The target is a DUF2087 domain-containing protein: MLGMQDKTIDNALLALRKQIIRAGGKGLNHVEVLLRQRGVDMPRVMPPKRQDAAKRGHMRLLVLEALIDGPKPLTGIAEYVSARRPEIDYSVAYTRCGQCLAKLRNAGRVRREGRMWRNRR

The starting antibody Fv, numbered sequentially along each chain: VH: EVQLVESGGGLVQPKGSLKLSCATSGFTFSDYIMHWVRQAPGKDLEWVARILYASFGYATYYAASVKDRITISRDDSQSMLYLEMNSLRSEDTAMYYCVRQSLSGNRYMLEFWGQGTTLTVSS VL: EIQMTQTTSSLSASLGDRVTISCRASQDILHHLNWYQQQPDGAVKLLIYYTSSLHSGVPSRFSGSGSGTDYSLTITNLEQEDIATYFCQQRFSYPLTFGGGTKLEIK

Predicted structure:
Amino acid sequence: MLGMQDKTIDNALLALRKQIIRAGGKGLNHVEVLLRQRGVDMPRVMPPKRQDAAKRGHMRLLVLEALIDGPKPLTGIAEYVSARRPEIDYSVAYTRCGQCLAKLRNAGRVRREGRMWRNRR
Amino acid sequence: EVQLVESGGGLVQPKGSLKLSCATSGFTFSDYIMHWVRQAPGKDLEWVARILYASFGYATYYAASVKDRITISRDDSQSMLYLEMNSLRSEDTAMYYCVRQSLSGNRYMLEFWGQGTTLTVSS
Amino acid sequence: EIQMTQTTSSLSASLGDRVTISCRASQDILHHLNWYQQQPDGAVKLLIYYTSSLHSGVPSRFSGSGSGTDYSLTITNLEQEDIATYFCQQRFSYPLTFGGGTKLEIK
Repeated sequence: MLGMQDKTIDNALLALRKQIIRAGGKGLNHVEVLLRQRGVDMPRVMPPKRQDAAKRGHMRLLVLEALIDGPKPLTGIAEYVSARRPEIDYSVAYTRCGQCLAKLRNAGRVRREGRMWRNRR
Repeated sequence: EVQLVESGGGLVQPKGSLKLSCATSGFTFSDYIMHWVRQAPGKDLEWVARILYASFGYATYYAASVKDRITISRDDSQSMLYLEMNSLRSEDTAMYYCVRQSLSGNRYMLEFWGQGTTLTVSS
Repeated sequence: EIQMTQTTSSLSASLGDRVTISCRASQDILHHLNWYQQQPDGAVKLLIYYTSSLHSGVPSRFSGSGSGTDYSLTITNLEQEDIATYFCQQRFSYPLTFGGGTKLEIK
């Protein structure tokens, strides 16, 4: 049934859009172009809920989270972290993520390939 | 339709006080980081303050030029943003804009701006 | 605090022209630069974010480029509606700071 395949494609594109918006990844414009071409309404995406910042907050955990969906340069990791810690500057996130990545590399938890960082696992 | 409507501007004497309001509609106000930006006549845009949302304790941050004289606040139940200004000076004369930051998690975009309200501090 | 400088305060150009507006940051801001358009009536809208990404609904005749401390906004095929003042703004660190603006007039 063509209509069932179309719903599956549209739902997958909407799910990807939601992931990009919430996680701050690249490619949002391309996904939204595809949805517009298919005539699909694009609902508002709620920001991720945050609990008390003091209780949520290891820089290390956010850096590892940023790498779950694939390798990122330091700038991309810092963008991921700063979006989830709106109380700190991007400049501070950039510095702290760099320091965190160096420690994680020394511990064997991440590796650097050129300018990209990735989880070892 | 997203709307941001500032009000409460006017003429105030030096050392006076004023509270600006921004009525919002067309979006879920409680989800957004909100800002005030001002522009003195013929001058640069100047960022004034921002306020986070509930899960970050409504944490505030202020430009050094206005710290200790200005309080940003919000009422999520009424979808209202406020700027309370005390000890007003002539350099506070400006158009004041209510600004919504985008929901894009990796982007700090001042995405939507109200039309502004004018505060004039008499010399 | 990061200072943003737009050395050109006003430009005159003809309809259909191509113009470039420059913006300099006092330090490397790693592409964290936005452009805003302010209409003569004071209305402000976002044009470009992250150096070169067009905000939704902005015509493709607007483009942005740059790196490090030096950034620019290019407008091609100027139209009457482009009469406005253009501001750059850095988003690298608080306080958020804006350039002094470049007023564009059509001959």

All structures and binding effects described here are computed predictions rather than measurements.

What does VL L30G, in CDR-L1, do to the starting design, our initial baseline?

Prediction: The modelled interaction gets weaker, so the edit is dropped. VL Leu30 rests against target Tyr94, whereas glycine makes no lasting contact and the binder shifts. Losing this hydrophobic contact probably accounts for the cost.

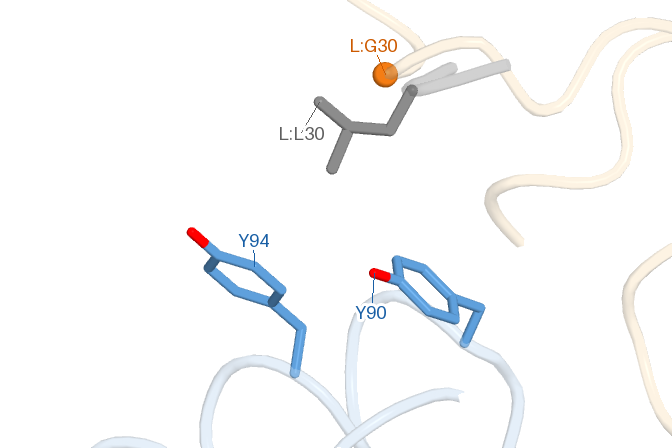
VL L30G is shown with target Tyr90 and Tyr94, with the old side chain gray, the new orange and target residues blue. The close-ups each come from a single predicted structure, whose polar contacts are dashed; only those that persist from model to model count as bonds in the text.

How does a variant with VH N106L in CDR-H3 and VL L30F fare?

Prediction: It is less likely to bind, by the model, and the baseline stays. VH Asn106 grazes target Glu79, and leucine adds only faint contact with target Tyr80 and Ala83. VL Phe30 meets target Thr75 instead of Tyr94. Leaving that tyrosine may again be costly, despite a new backbone hydrogen bond between VL Phe92 and target Tyr90, but neither edit is tested alone.

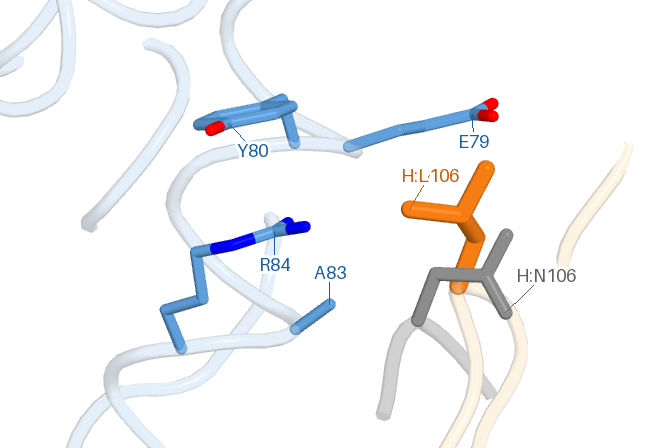
VH N106L appears with target Glu79, Tyr80, Ala83 and Arg84, the old binder overlaid on the new pose.

What follows from VH G26S in CDR-H1 together with VL Y94V in CDR-L3?

Prediction: The pair is predicted to diminish binding and is not kept. VH position 26 has no stable target contact either way. VL Val94, like tyrosine, touches target Asp89 and hydrogen-bonds to it through the backbone. As the binder moves, VL Tyr50 loses its hydrogen bond to target Glu79, while VH Tyr61 gains one to the target Glu87 backbone. This exchange does not clearly explain the decline.

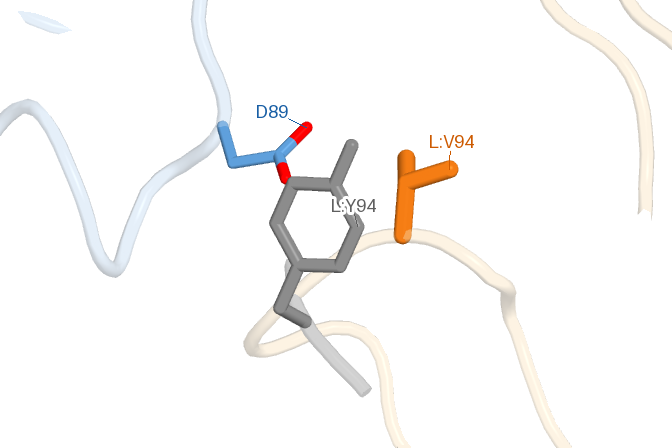
VL Y94V is shown beside target Asp89.

What if VH R50K, in CDR-H2, accompanies VL Y94F?

Prediction: The modelled interaction is about unchanged, and the baseline stands. VH Arg50 only brushes target Pro86 and Glu87, while lysine hydrogen-bonds to the Pro86 backbone. VL Phe94 preserves the contacts with target Asp89. VH Tyr61 engages target Glu87, but VH Arg107 loses its salt bridge to target Glu79, so gains and losses may cancel.

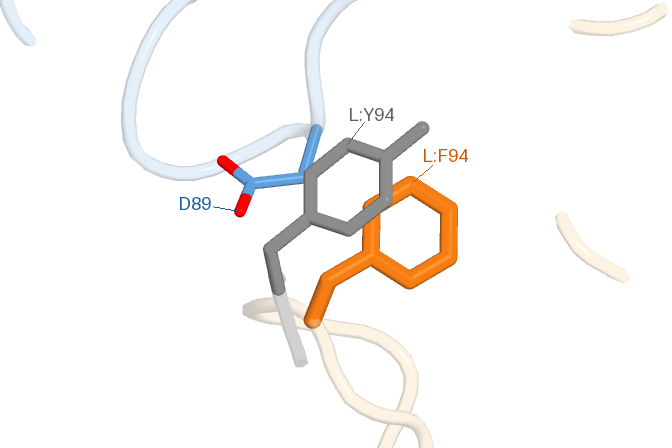
VL Y94F is shown beside target Asp89.

What is the effect of VH N106R with VL S93K, in CDR-L3?

Prediction: These edits are predicted to boost binding, and both enter the baseline. VH Arg106, like asparagine, only skims target Glu79. VL Lys93 lies against target Ser91, whereas serine lay against Asp89. Extra positive charge may suit this acidic stretch, though no new salt bridge appears and neither edit can be credited alone.

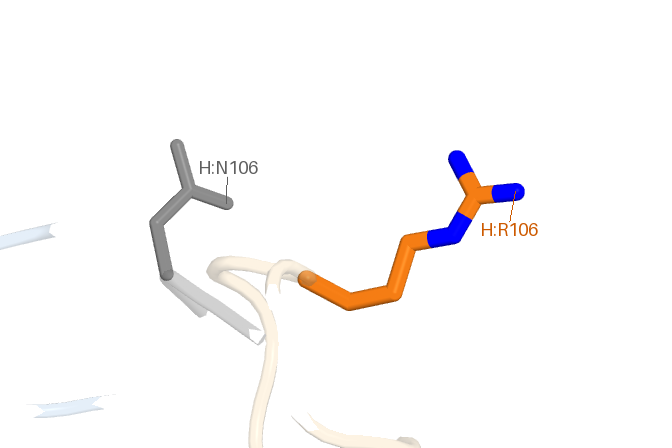
VH N106R is shown with the old binder overlaid on the new pose and no target residue near enough to draw.

How does VH F56S, in CDR-H2, compare with this baseline?

Prediction: The modelled interaction weakens, so phenylalanine stays. Its ring covers target Pro86 and Glu87, while serine scarcely reaches Pro86. VH Tyr53 moves against that proline, but apparently cannot make up for the missing bulk.

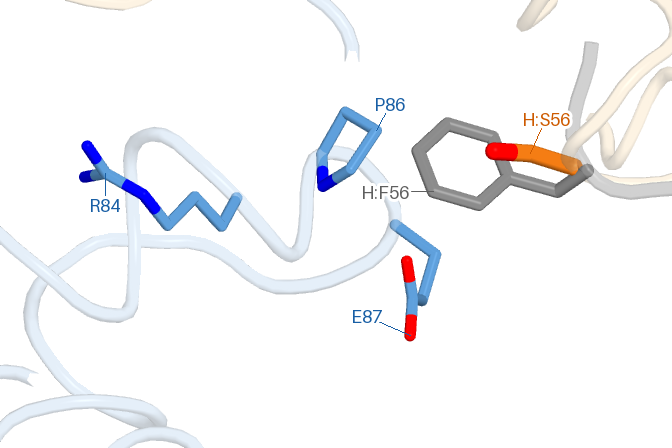
VH F56S appears with target Arg84, Pro86 and Glu87.

What happens with VL Y94H alone?

Prediction: By the model, this variant is far less likely to bind, and it is discarded. The binder shifts, yet histidine retains both the backbone hydrogen bond and the packing with target Asp89, so the contacts leave the drop unexplained. The position may prefer a large six-membered ring to a smaller, more polar one.

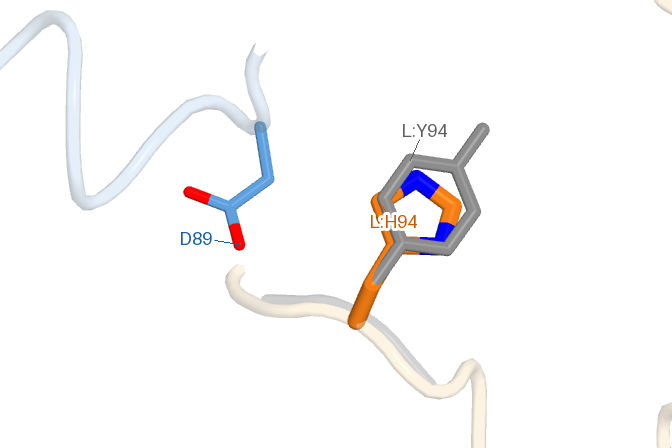
VL Y94H is shown beside target Asp89.

What comes of combining VH R106G with VL R91S, in CDR-L3?

Prediction: The modelled interaction gets stronger, making this the baseline. VH Gly106 lightly touches target Ser82 and Ala83 as well as Glu79. VL Arg91 brushes target Ser82 and Tyr90, serine only Tyr90, and VH Ile33 loses contact with target Pro86. The contacts offer no clear explanation, though shedding two bulky arginines may let the loops settle better. Positive charge at VH position 106 seems dispensable.

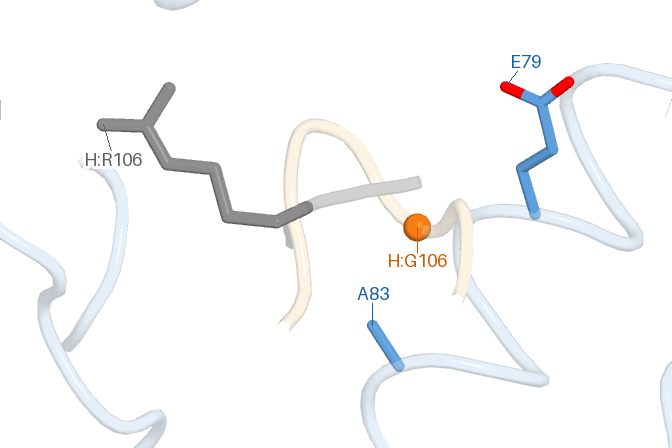
VH R106G appears with target Glu79 and Ala83, the old binder overlaid on the new pose.

How do VH L103T in CDR-H3 and VL H32F in CDR-L1 act together?

Prediction: They are predicted to diminish binding, and neither is retained. VH Leu103 sits against target Ala83, a contact the shorter, more polar threonine loses. VL Phe32 keeps histidine's contact with target Tyr90 and adds Glu79. The lost hydrophobic contact may outweigh that addition, although the two effects cannot be separated.

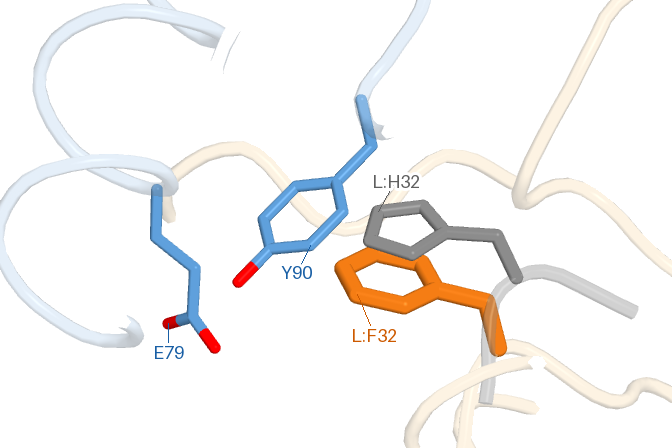
VL H32F is shown with target Glu79 and Tyr90.

What does VH Y108W, in CDR-H3, do?

Prediction: The variant is more likely to bind, by the model, and becomes the baseline. Tryptophan keeps tyrosine's hydrogen bond to the target Ser82 backbone and also presses against target Ala83 and Pro86. VH Ile33 regains that proline, while VL Tyr50 loses its hydrogen bond to target Glu79. The broader ring probably helps by covering nonpolar surface while still donating a hydrogen bond.

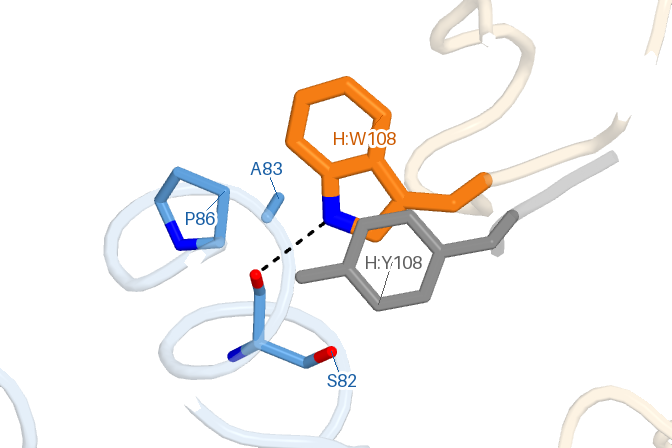
VH Y108W appears with target Ser82, Ala83 and Pro86, the old binder overlaid on the new pose.

How does the design respond to VH L52F, in CDR-H2?

Prediction: The modelled interaction gets much weaker, so leucine remains. Both side chains contact target Pro86 and Glu87, and VH Phe56 gains contact with target Arg50 as the binder shifts. No lost contact explains the result, but a rigid ring may fit poorly where leucine sits.

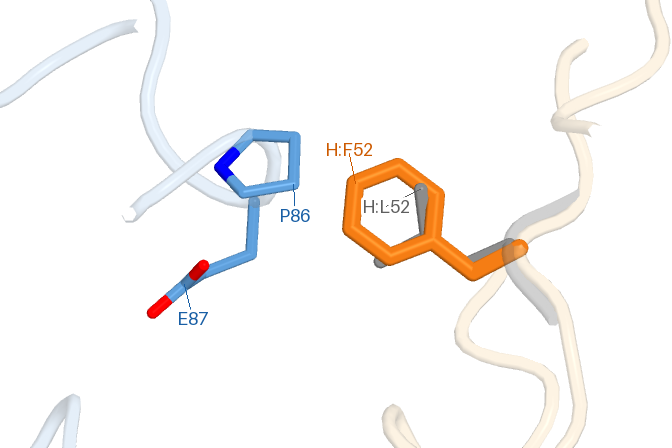
VH L52F appears with target Pro86 and Glu87, the old binder overlaid on the new pose.

What about VH G57P in CDR-H2 with VH R107K in CDR-H3?

Prediction: Binding is predicted to stay about level, and the baseline is unchanged. Neither glycine nor proline at VH position 57 holds a target contact. VH Lys107 reproduces arginine's packing and salt bridge with target Glu79, suggesting that either positive side chain serves.

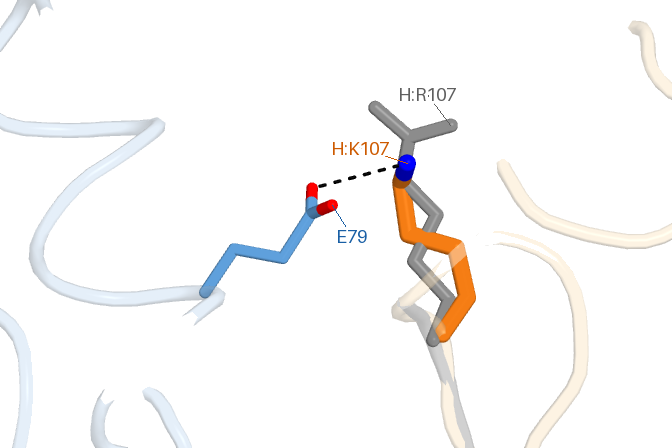
VH R107K appears with target Glu79, the old binder overlaid on the new pose.

What results from VH F56Y?

Prediction: This variant is about as likely to bind, by the model, and is not adopted. Tyrosine keeps phenylalanine's contacts with target Pro86 and Glu87 but not Ala54, and VH Leu52 slips off that proline. The added hydroxyl seems to bring no net benefit.

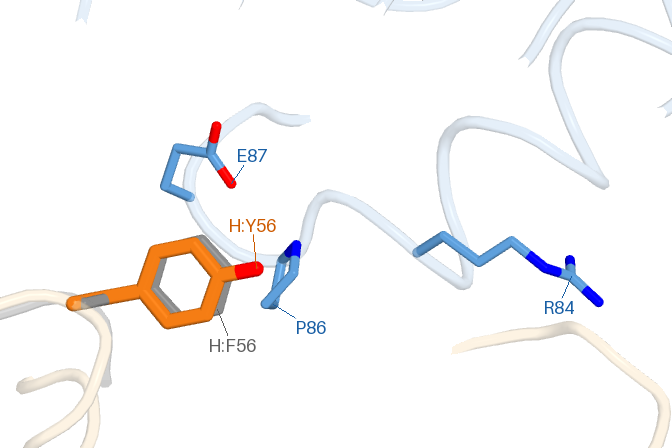
VH F56Y appears with target Arg84, Pro86 and Glu87, the old binder overlaid on the new pose.

How does VH F56R fare?

Prediction: The modelled interaction holds roughly steady, so phenylalanine is retained. Arginine gives up target Ala54 but still lies against Pro86, forms a salt bridge with Glu87 and hydrogen-bonds to the Arg84 backbone. It also approaches target Arg85, whose like charge may offset those gains.

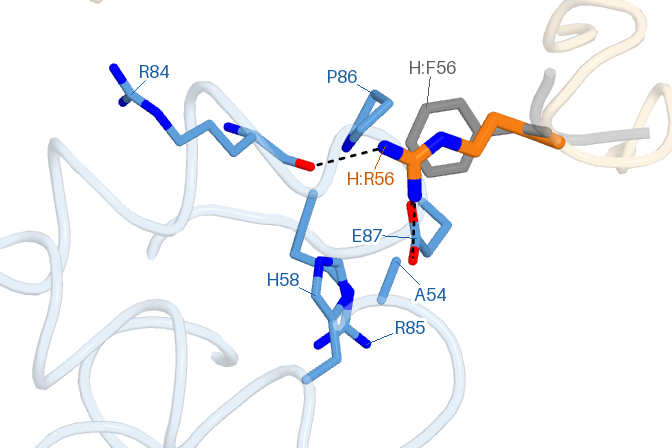
VH F56R is shown with target Ala54, His58, Arg84, Arg85, Pro86 and Glu87.

What happens when VH L52Y is paired with VL Y94N?

Prediction: The pair is predicted to diminish binding sharply and is set aside. VH Tyr52 keeps leucine's contacts and adds a hydrogen bond to the target Pro86 backbone, while VL Asn94 still engages target Asp89. However, VH Ile33 leaves target Pro86, VH Leu103 leaves target Ala83, and VH Trp108 loses its bond to target Ser82. This wider disruption may explain the drop, and either edit could contribute.

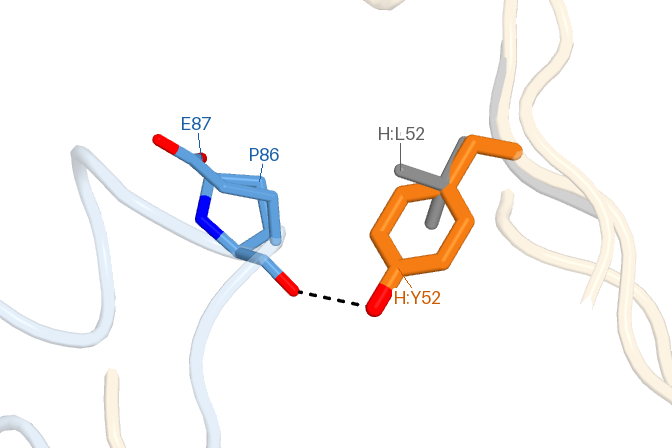
VH L52Y appears with target Pro86 and Glu87, the old binder overlaid on the new pose.

The best design carries VH N106G and Y108W with VL R91S and S93K. By the model, it is far more likely to bind than the starting design, and its interface is predicted with confidence.

Its sequence is: VH: EVQLVESGGGLVQPKGSLKLSCATSGFTFSDYIMHWVRQAPGKDLEWVARILYASFGYATYYAASVKDRITISRDDSQSMLYLEMNSLRSEDTAMYYCVRQSLSGGRWMLEFWGQGTTLTVSS VL: EIQMTQTTSSLSASLGDRVTISCRASQDILHHLNWYQQQPDGAVKLLIYYTSSLHSGVPSRFSGSGSGTDYSLTITNLEQEDIATYFCQQSFKYPLTFGGGTKLEIK

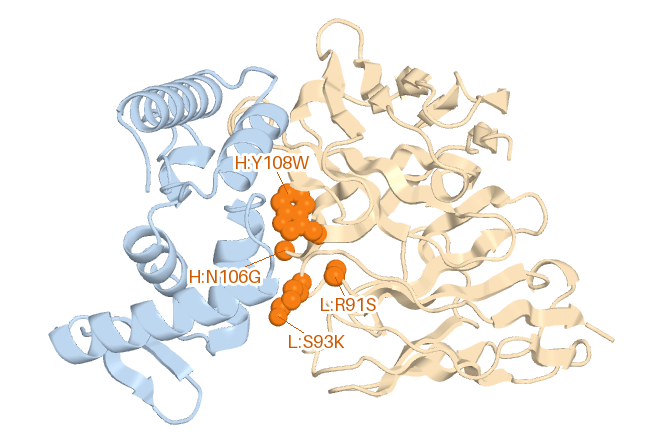
The final complex has the target in pale blue, the binder in pale orange and side chains that differ from the start as orange spheres.

Against this target, the predictions favor nonpolar cover over target Ala83 and Pro86, supplied by VH Ile33, Leu52, Phe56, Leu103 and Trp108, with the tryptophan also bonding to the target Ser82 backbone. VH position 56 accepts phenylalanine, tyrosine or arginine, and VH position 107 pairs with target Glu79 as arginine or lysine.

In VL, they favor Leu30 against target Tyr94, His32 against target Tyr90, and Phe92, Lys93 and Tyr94 along target Asp89 to Ser91, where backbone hydrogen bonds accompany the packing. Small residues at VH 106 and VL 91 are favored as a pair. The predictions argue against aromatic rings at VH 52, serine at VH 56, glycine at VL 30 and histidine at VL 94, and less certainly against valine or asparagine at that last position, since both appear only alongside other edits.